# Designing an antibody Fv against a DUF6894 protein

The target is a DUF6894 domain-containing protein from Rhizobiaceae, possibly just one domain of it. The site lies between a helical face, running from E32 to D43, and neighboring strands and loops.

Target sequence: MPHFYFNLVDHEGFSGGEEAYAFPDVATALVEAEIVLAEMALDGLPQGPLGRLEVEVLDEARVCVGKVSLELRRQIFP

Starting Fv: VH: EVKLVESGGGLVKPGGSLKLSCAASGFHFRTIYMSWVRQSPEKRLEWVAEVSKDDDSTYYPDTVTGRFTISRDNAKNILYLEMSSLRSEDTAMYYCTRTFYHKIINFYKTYWGQGTLVTVSA VL: DILLTQSPASLSASVGETVTITCRASENIRNNLAWYQQKQGKSPQLLVYNAKKLEEGVPSRFSGSGSDTQFSLKINTLQPEDFGTYYCQHHYSYPYTFGGGTKLEIK

Predicted complex (target, then binder):
Amino acid sequence: MPHFYFNLVDHEGFSGGEEAYAFPDVATALVEAEIVLAEMALDGLPQGPLGRLEVEVLDEARVCVGKVSLELRRQIFP
Amino acid sequence: EVKLVESGGGLVKPGGSLKLSCAASGFHFRTIYMSWVRQSPEKRLEWVAEVSKDDDSTYYPDTVTGRFTISRDNAKNILYLEMSSLRSEDTAMYYCTRTFYHKIINFYKTYWGQGTLVTVSA
Amino acid sequence: DILLTQSPASLSASVGETVTITCRASENIRNNLAWYQQKQGKSPQLLVYNAKKLEEGVPSRFSGSGSDTQFSLKINTLQPEDFGTYYCQHHYSYPYTFGGGTKLEIK
Repeated sequence: MPHFYFNLVDHEGFSGGEEAYAFPDVATALVEAEIVLAEMALDGLPQGPLGRLEVEVLDEARVCVGKVSLELRRQIFP
Repeated sequence: EVKLVESGGGLVKPGGSLKLSCAASGFHFRTIYMSWVRQSPEKRLEWVAEVSKDDDSTYYPDTVTGRFTISRDNAKNILYLEMSSLRSEDTAMYYCTRTFYHKIINFYKTYWGQGTLVTVSA
Repeated sequence: DILLTQSPASLSASVGETVTITCRASENIRNNLAWYQQKQGKSPQLLVYNAKKLEEGVPSRFSGSGSDTQFSLKINTLQPEDFGTYYCQHHYSYPYTFGGGTKLEIK
């Protein structure tokens, strides 16, 4: 089963875990990244009006094999 | 706005019991790790209990195991700490904390309430 | 249990100076370290998480560095509001222990 690393990209730059996690394929690893982003949005992140977070999925060689972005936009109508 | 408001502190004699409460608002209570951290009169900080977001598993250091019980009521958004067999060394300011933890991205951030004072003396 | 050793235990500095506080872990904790500031009569406040990441709203004169067993908190151009006590804490494994604190007094 292949292993993947996950990096959060935010306004402070990259941060990520030092452990790899096993998933059947890249598509399944990307679903997990989507779940993490949804949980962070539920916690009220990202803060401020720009509203964007990104998770990079890396293979065992630390090569980026996919990305998931979450962007929140609010519009208040008069 | 996130608020953590502790209550239930007070003066208690050695061997006594006390139940602390922490009312939480401004966040999704069920999706977050909750803990209690105490600060002694000497200003030393000690983590004393945690309840997990995933399965309500609880964790304690040896200093309080068997005497303290953390629990939460997700319907009321209240975190509890039941303390029994209290000793003078349990005298401290008790803080409720919430922690965002997402293991696969190694994201860990902790926020604190205002505290409630527990004094154990004869 | 992982022991966190902070140094110095206290220090005095003038407004405008730069200070560095250190935290040493007894085991490799990677980047699993946070820094807190506690002002007199208040609860601790998060400054830095994951060793180097600055919390939202914290002034850029604060910075965290280090990894594994050696960590530092640097405060550039000290301001009067920086007076207080600073703690490190790890979240690598239970129990989550704290450093003994560093009291910063501004002259």

All structures and binding effects described here come from calculation, not experiment. Numbering runs sequentially along each chain. Antibody residues are marked heavy-chain or light-chain, and unmarked residues belong to the target. Each design is compared with its parent, the best design so far.

## Heavy-chain I105P and F107L

Both positions lie in CDR-H3. Heavy-chain I105 rests against F6, L8, V36, M40 and V55, and heavy-chain F107 against L8, M40 and L45.

Computed binding falls sharply, and the calculation cannot place the antibody reliably. Proline may distort the loop, and leucine offers less surface than phenylalanine, but their effects cannot be separated.

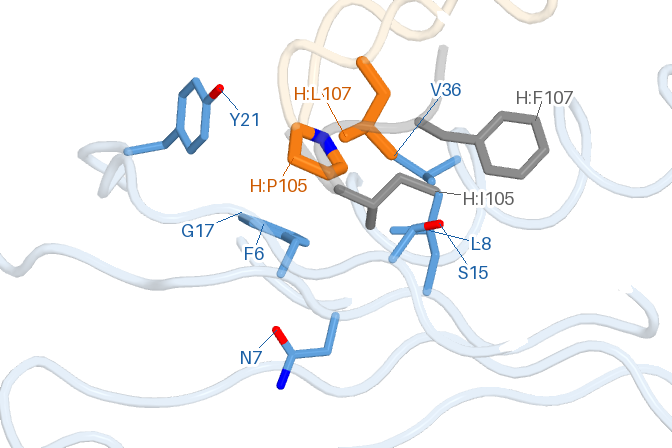
Heavy-chain I105P and F107L near target F6, L8 and V36, with old side chains gray, new ones orange and target residues blue. Each close-up shows one of several predicted models, with close polar atoms joined by dashes; some don't hold up in repeat predictions, and the text doesn't count them.

## Heavy-chain I105V and light-chain N31S

Heavy-chain I105 loses a methyl group within that hydrophobic patch. Light-chain N31, in CDR-L1, only grazes G16 and E18.

The calculation favors this design, which becomes the parent. The valine keeps F6, L8, V36 and V55 but leaves M40, while the serine hydrogen-bonds to E18. The gain could come from an easier fit, the new bond, or both.

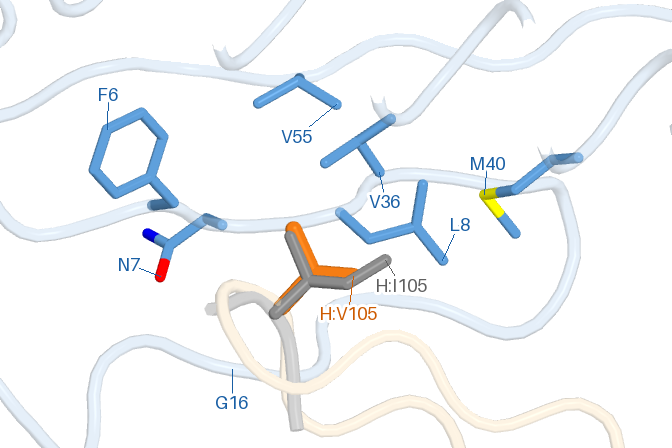
Heavy-chain I105V among target F6, L8, V36, M40 and V55.

## Heavy-chain I104V and Y111W

Heavy-chain I104 lies against F6, Y21 and E32, while heavy-chain Y111 just reaches Q47.

This is a poorer predicted binder. The valine trades E32 for V36, and the tryptophan settles against Q47. Nearby, heavy-chain H102 loses M40 and its hydrogen bond to D43. New polar contacts form elsewhere, so the cause is uncertain, though a shorter side chain may cover the target's aromatic rings less well.

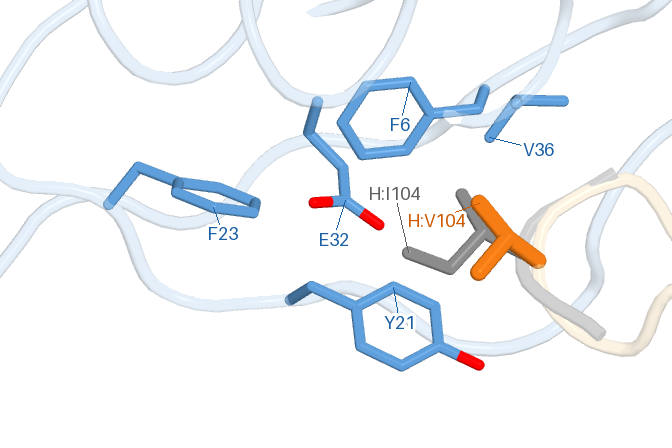
Heavy-chain I104V beside target F6, Y21, E32 and V36.

## Heavy-chain I104S and light-chain E56Q

Serine replaces the isoleucine touching F6, Y21 and E32. Light-chain E56, which leans on Q47 from CDR-L2, loses its charge.

The pair is strongly disfavored by the calculation, and no dependable binding mode emerges. I suspect mainly the serine, a small polar group facing aromatic rings, although the glutamine is not tested alone.

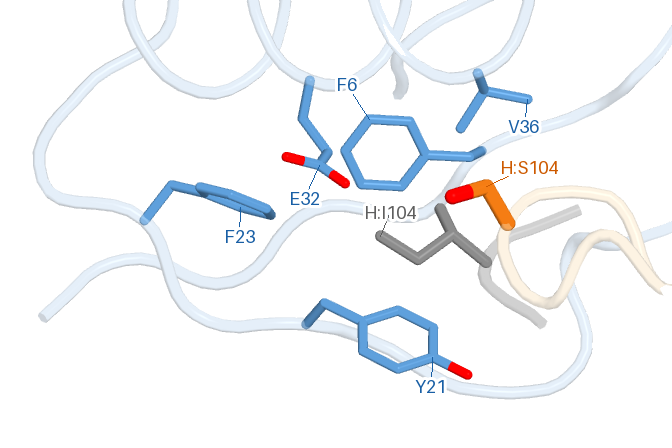
Heavy-chain I104S, laid onto the parent's pose, near target F6, Y21 and F23.

## Heavy-chain V105F and light-chain L54K

Heavy-chain V105 sits among F6, L8, V36 and V55. Light-chain L54, in CDR-L2, contacts E12.

Computed binding goes far down, leaving the complex without a trustworthy arrangement. A phenyl ring is probably too bulky for a space that accepts valine or isoleucine.

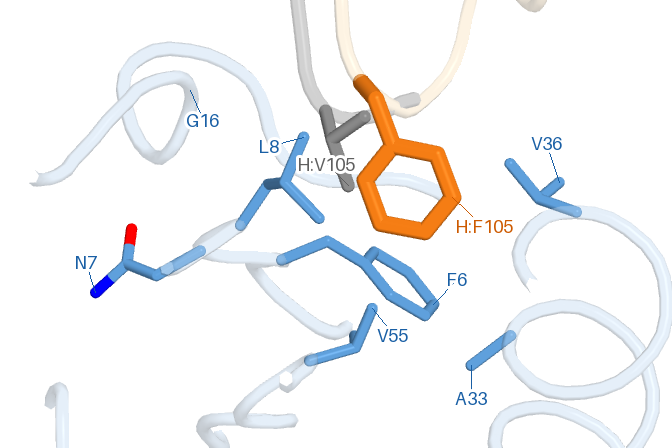
Heavy-chain V105F among target F6, L8, V36 and V55.

## Heavy-chain N106S and light-chain R30Y

Heavy-chain N106 brushes S15, G16 and E18. Light-chain R30 lies along E18 and forms a salt bridge with E19.

Computed binding is essentially unchanged, so the parent stays. The tyrosine keeps the E18 contact without the salt bridge, while the serine and light-chain N32 both hydrogen-bond to E18. These polar gains may offset the loss.

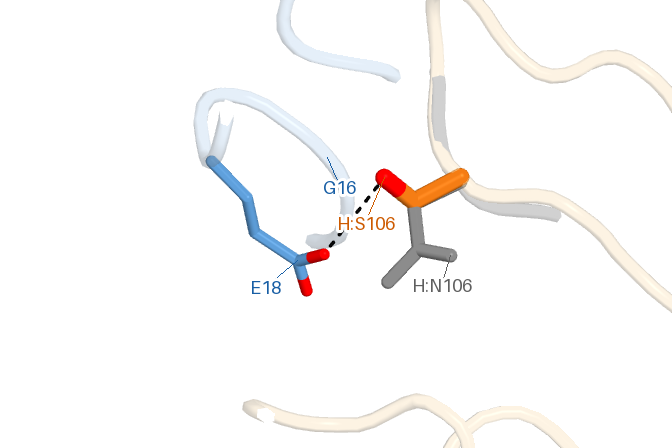
Heavy-chain N106S beside target G16 and E18.

## Heavy-chain K103S and F107M

In CDR-H3, heavy-chain K103 rests on Y21, and heavy-chain F107 spans L8, M40 and L45.

The result is a poorer predicted binder. The serine makes a backbone hydrogen bond to Y21, but the methionine retains only M40, and heavy-chain V105 loses V55. Thinner hydrophobic packing is the likely cost.

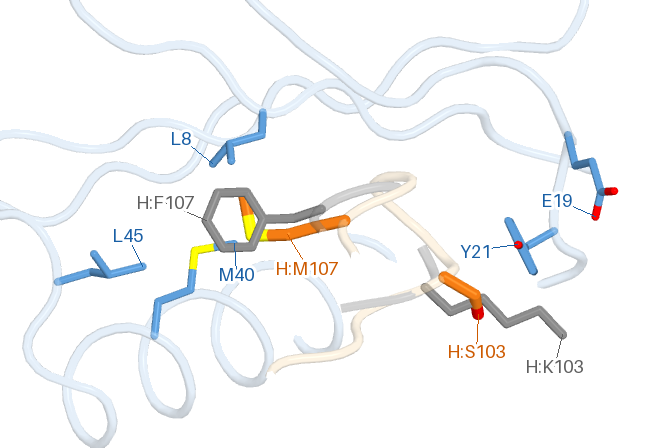
Heavy-chain F107M and K103S with target L8, Y21, M40 and L45.

## Light-chain Y49R and E55S

Both residues are peripheral: light-chain Y49, in the framework, skims D10, and light-chain E55 skims Q47.

The calculation has no real preference, and neither substitution is kept. The arginine hydrogen-bonds to S15, while the serine finds no lasting partner. Several CDR-H3 contacts come and go, apparently cancelling out.

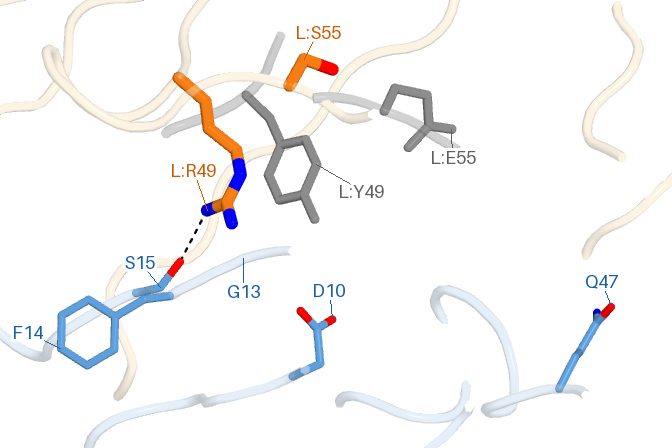
Light-chain Y49R and E55S near target D10, S15 and Q47.

## Light-chain N32T and E56D

Light-chain N32 makes a glancing contact with E18, and light-chain E56 rests against Q47.

Computed binding goes down. The threonine has no stable contact, and the shorter aspartate leaves Q47 to graze H11. The whole antibody shifts, and CDR-H3 loses contacts with Y21 and V55 while gaining others, so the cost may be indirect.

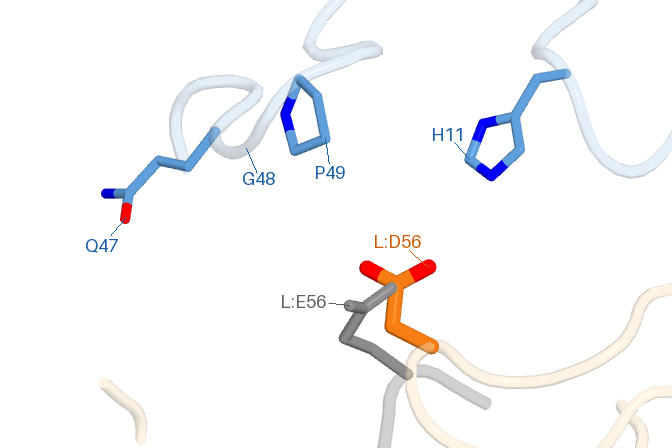
Light-chain E56D near target H11 and Q47.

## Light-chain N50H and L54K

In CDR-L2, light-chain N50 lightly touches S15, and light-chain L54 lies against E12.

This design is about level with the parent in computed binding and is set aside. The histidine presses against S15, while the lysine, despite its complementary charge, only grazes E12. Tolerance of the lysine here points to heavy-chain V105F as the cause of the earlier large drop.

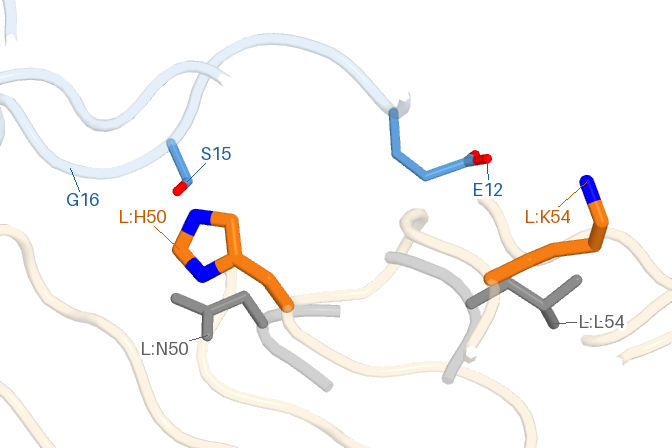
Light-chain N50H and L54K near target E12, S15 and G16.

## Heavy-chain I104V and V105A

These substitutions shorten neighboring side chains that together cover F6, L8, Y21, E32, V36 and V55.

The design is a much poorer predicted binder, with no reliable placement on the target. Heavy-chain I104V previously allowed a defined complex, so the alanine, alone or in combination, probably leaves the hydrophobic patch underfilled.

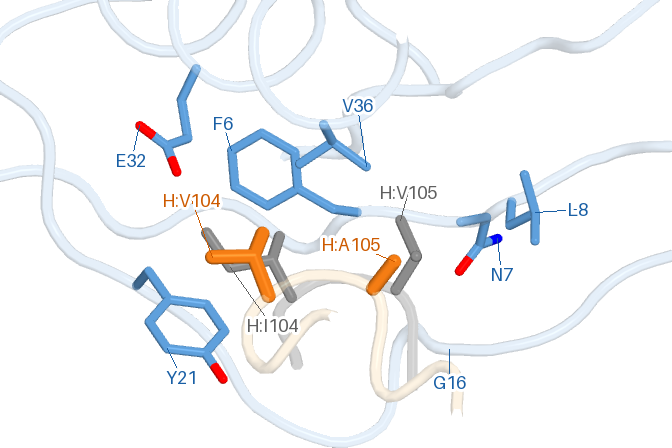
Heavy-chain V105A and I104V near target F6, L8, Y21 and V36.

## Heavy-chain Y111D and light-chain R30L

Heavy-chain Y111 sits at the fringe by Q47. Light-chain R30 contacts E18 and pairs with E19.

The calculation disfavors the combination. The aspartate makes no persistent contact, and the leucine keeps E18 but cannot form the salt bridge. That bridge was also lost with tyrosine at no net cost, so the missing compensating hydrogen bonds, or added negative charge near an acidic target, may matter more.

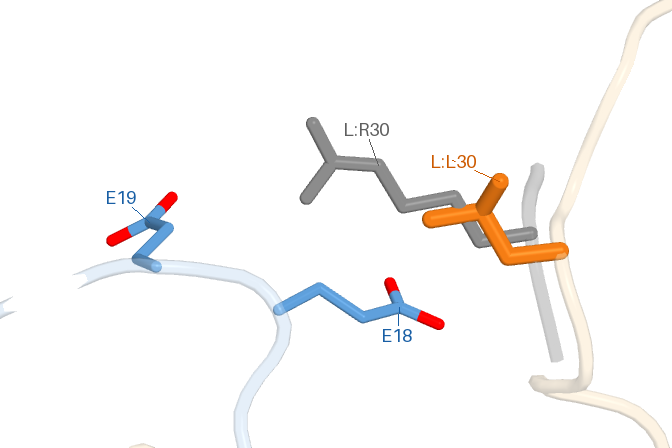
Light-chain R30L beside target E18 and E19.

## Heavy-chain F107H and light-chain K53E

Heavy-chain F107 covers L8, M40 and L45. Light-chain K53 forms a salt bridge with D10 and touches E12 and S15.

Computed binding drops. The histidine keeps L8 and M40 and hydrogen-bonds to S15, but loses L45. The glutamate gives up D10 and lies against F14. Both a more polar ring and a charge reversal beside acidic residues are plausible penalties.

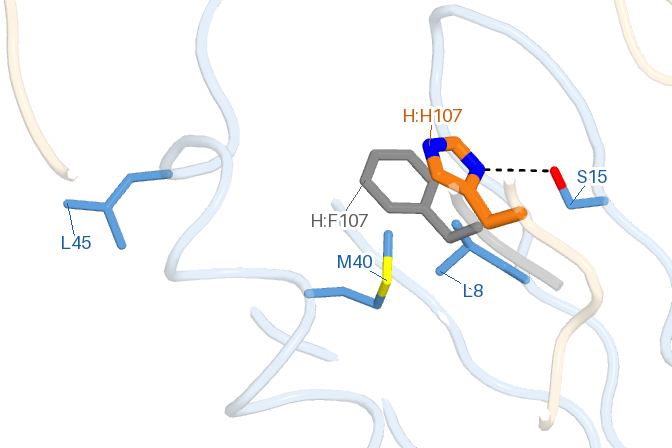
Heavy-chain F107H with target L8, S15, M40 and L45.

## Heavy-chain F100L and K103R

Heavy-chain F100, in CDR-H3, lies against D43, and heavy-chain K103 against Y21.

This is a better predicted binder, and both substitutions carry forward. The leucine still meets D43, while the arginine only brushes E19 and Y21. These contacts do not explain the improvement.

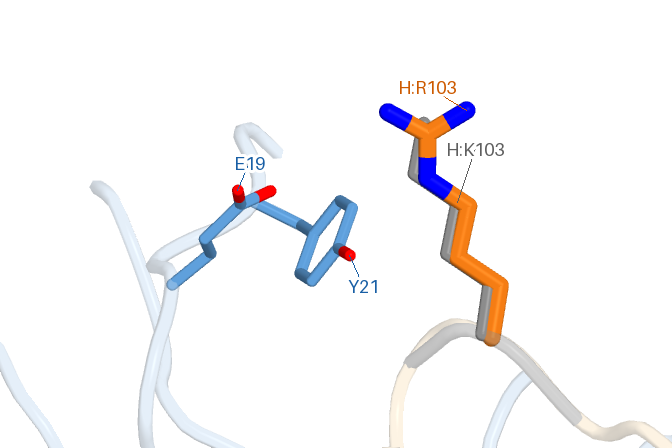
Heavy-chain K103R near target E19 and Y21.

## Heavy-chain T31I and light-chain N32Y

Heavy-chain T31, in CDR-H1, has only faint contact with L42 and D43, as does light-chain N32 with E18.

Computed binding goes up, and both are kept. The isoleucine nestles against E39 and L42, and the tyrosine hydrogen-bonds to E19. Salt bridges also form from heavy-chain K53 to E39 and heavy-chain R98 to D43, although heavy-chain H102 loses M40 and D43. The larger side chains probably close gaps on both flanks of the site.

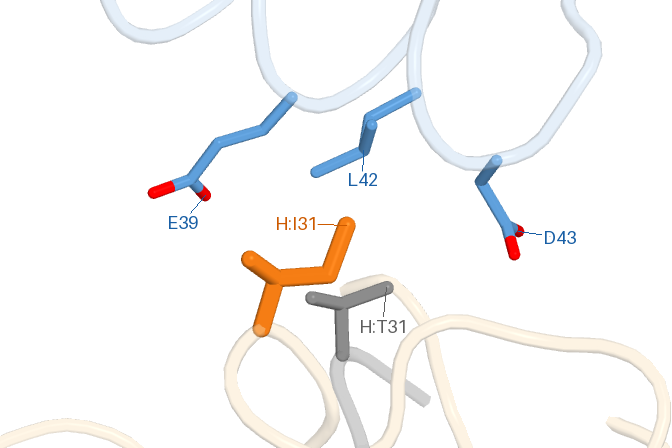
Heavy-chain T31I beside target E39, L42 and D43.

## What the predictions favor

That last design is the best overall, a far better predicted binder than the start, with a confidently modelled interface. It carries heavy-chain T31I, F100L, K103R and I105V, plus light-chain N31S and N32Y.

Final Fv: VH: EVKLVESGGGLVKPGGSLKLSCAASGFHFRIIYMSWVRQSPEKRLEWVAEVSKDDDSTYYPDTVTGRFTISRDNAKNILYLEMSSLRSEDTAMYYCTRTLYHRIVNFYKTYWGQGTLVTVSA VL: DILLTQSPASLSASVGETVTITCRASENIRSYLAWYQQKQGKSPQLLVYNAKKLEEGVPSRFSGSGSDTQFSLKINTLQPEDFGTYYCQHHYSYPYTFGGGTKLEIK

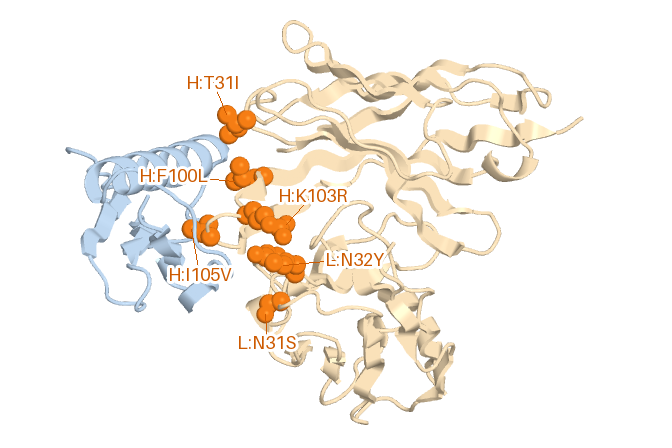
The final complex, target pale blue and antibody pale orange, with side chains that differ from the start as orange spheres.

The predictions favor a closely fitted hydrophobic center: heavy-chain I104 against F6, Y21 and F23, heavy-chain V105 against F6, L8 and V55, and heavy-chain F107 across L8, M40 and L45. Heavy-chain I31 and L100 extend this packing along the helix.

Around that center, they favor positive charges and hydrogen-bond donors facing the target's acidic residues. Heavy-chain K53 and H102 meet E39, heavy-chain R98 meets D43, and light-chain K53 meets D10. Heavy-chain R103 and light-chain R30, S31 and Y32 engage E18 and E19.

Every design paired its substitutions, so single-position lessons remain inferences. The predictions argue against shrinking heavy-chain I104, replacing heavy-chain F107, putting proline, alanine or phenylalanine at heavy-chain position 105, and adding negative charge near this acidic surface.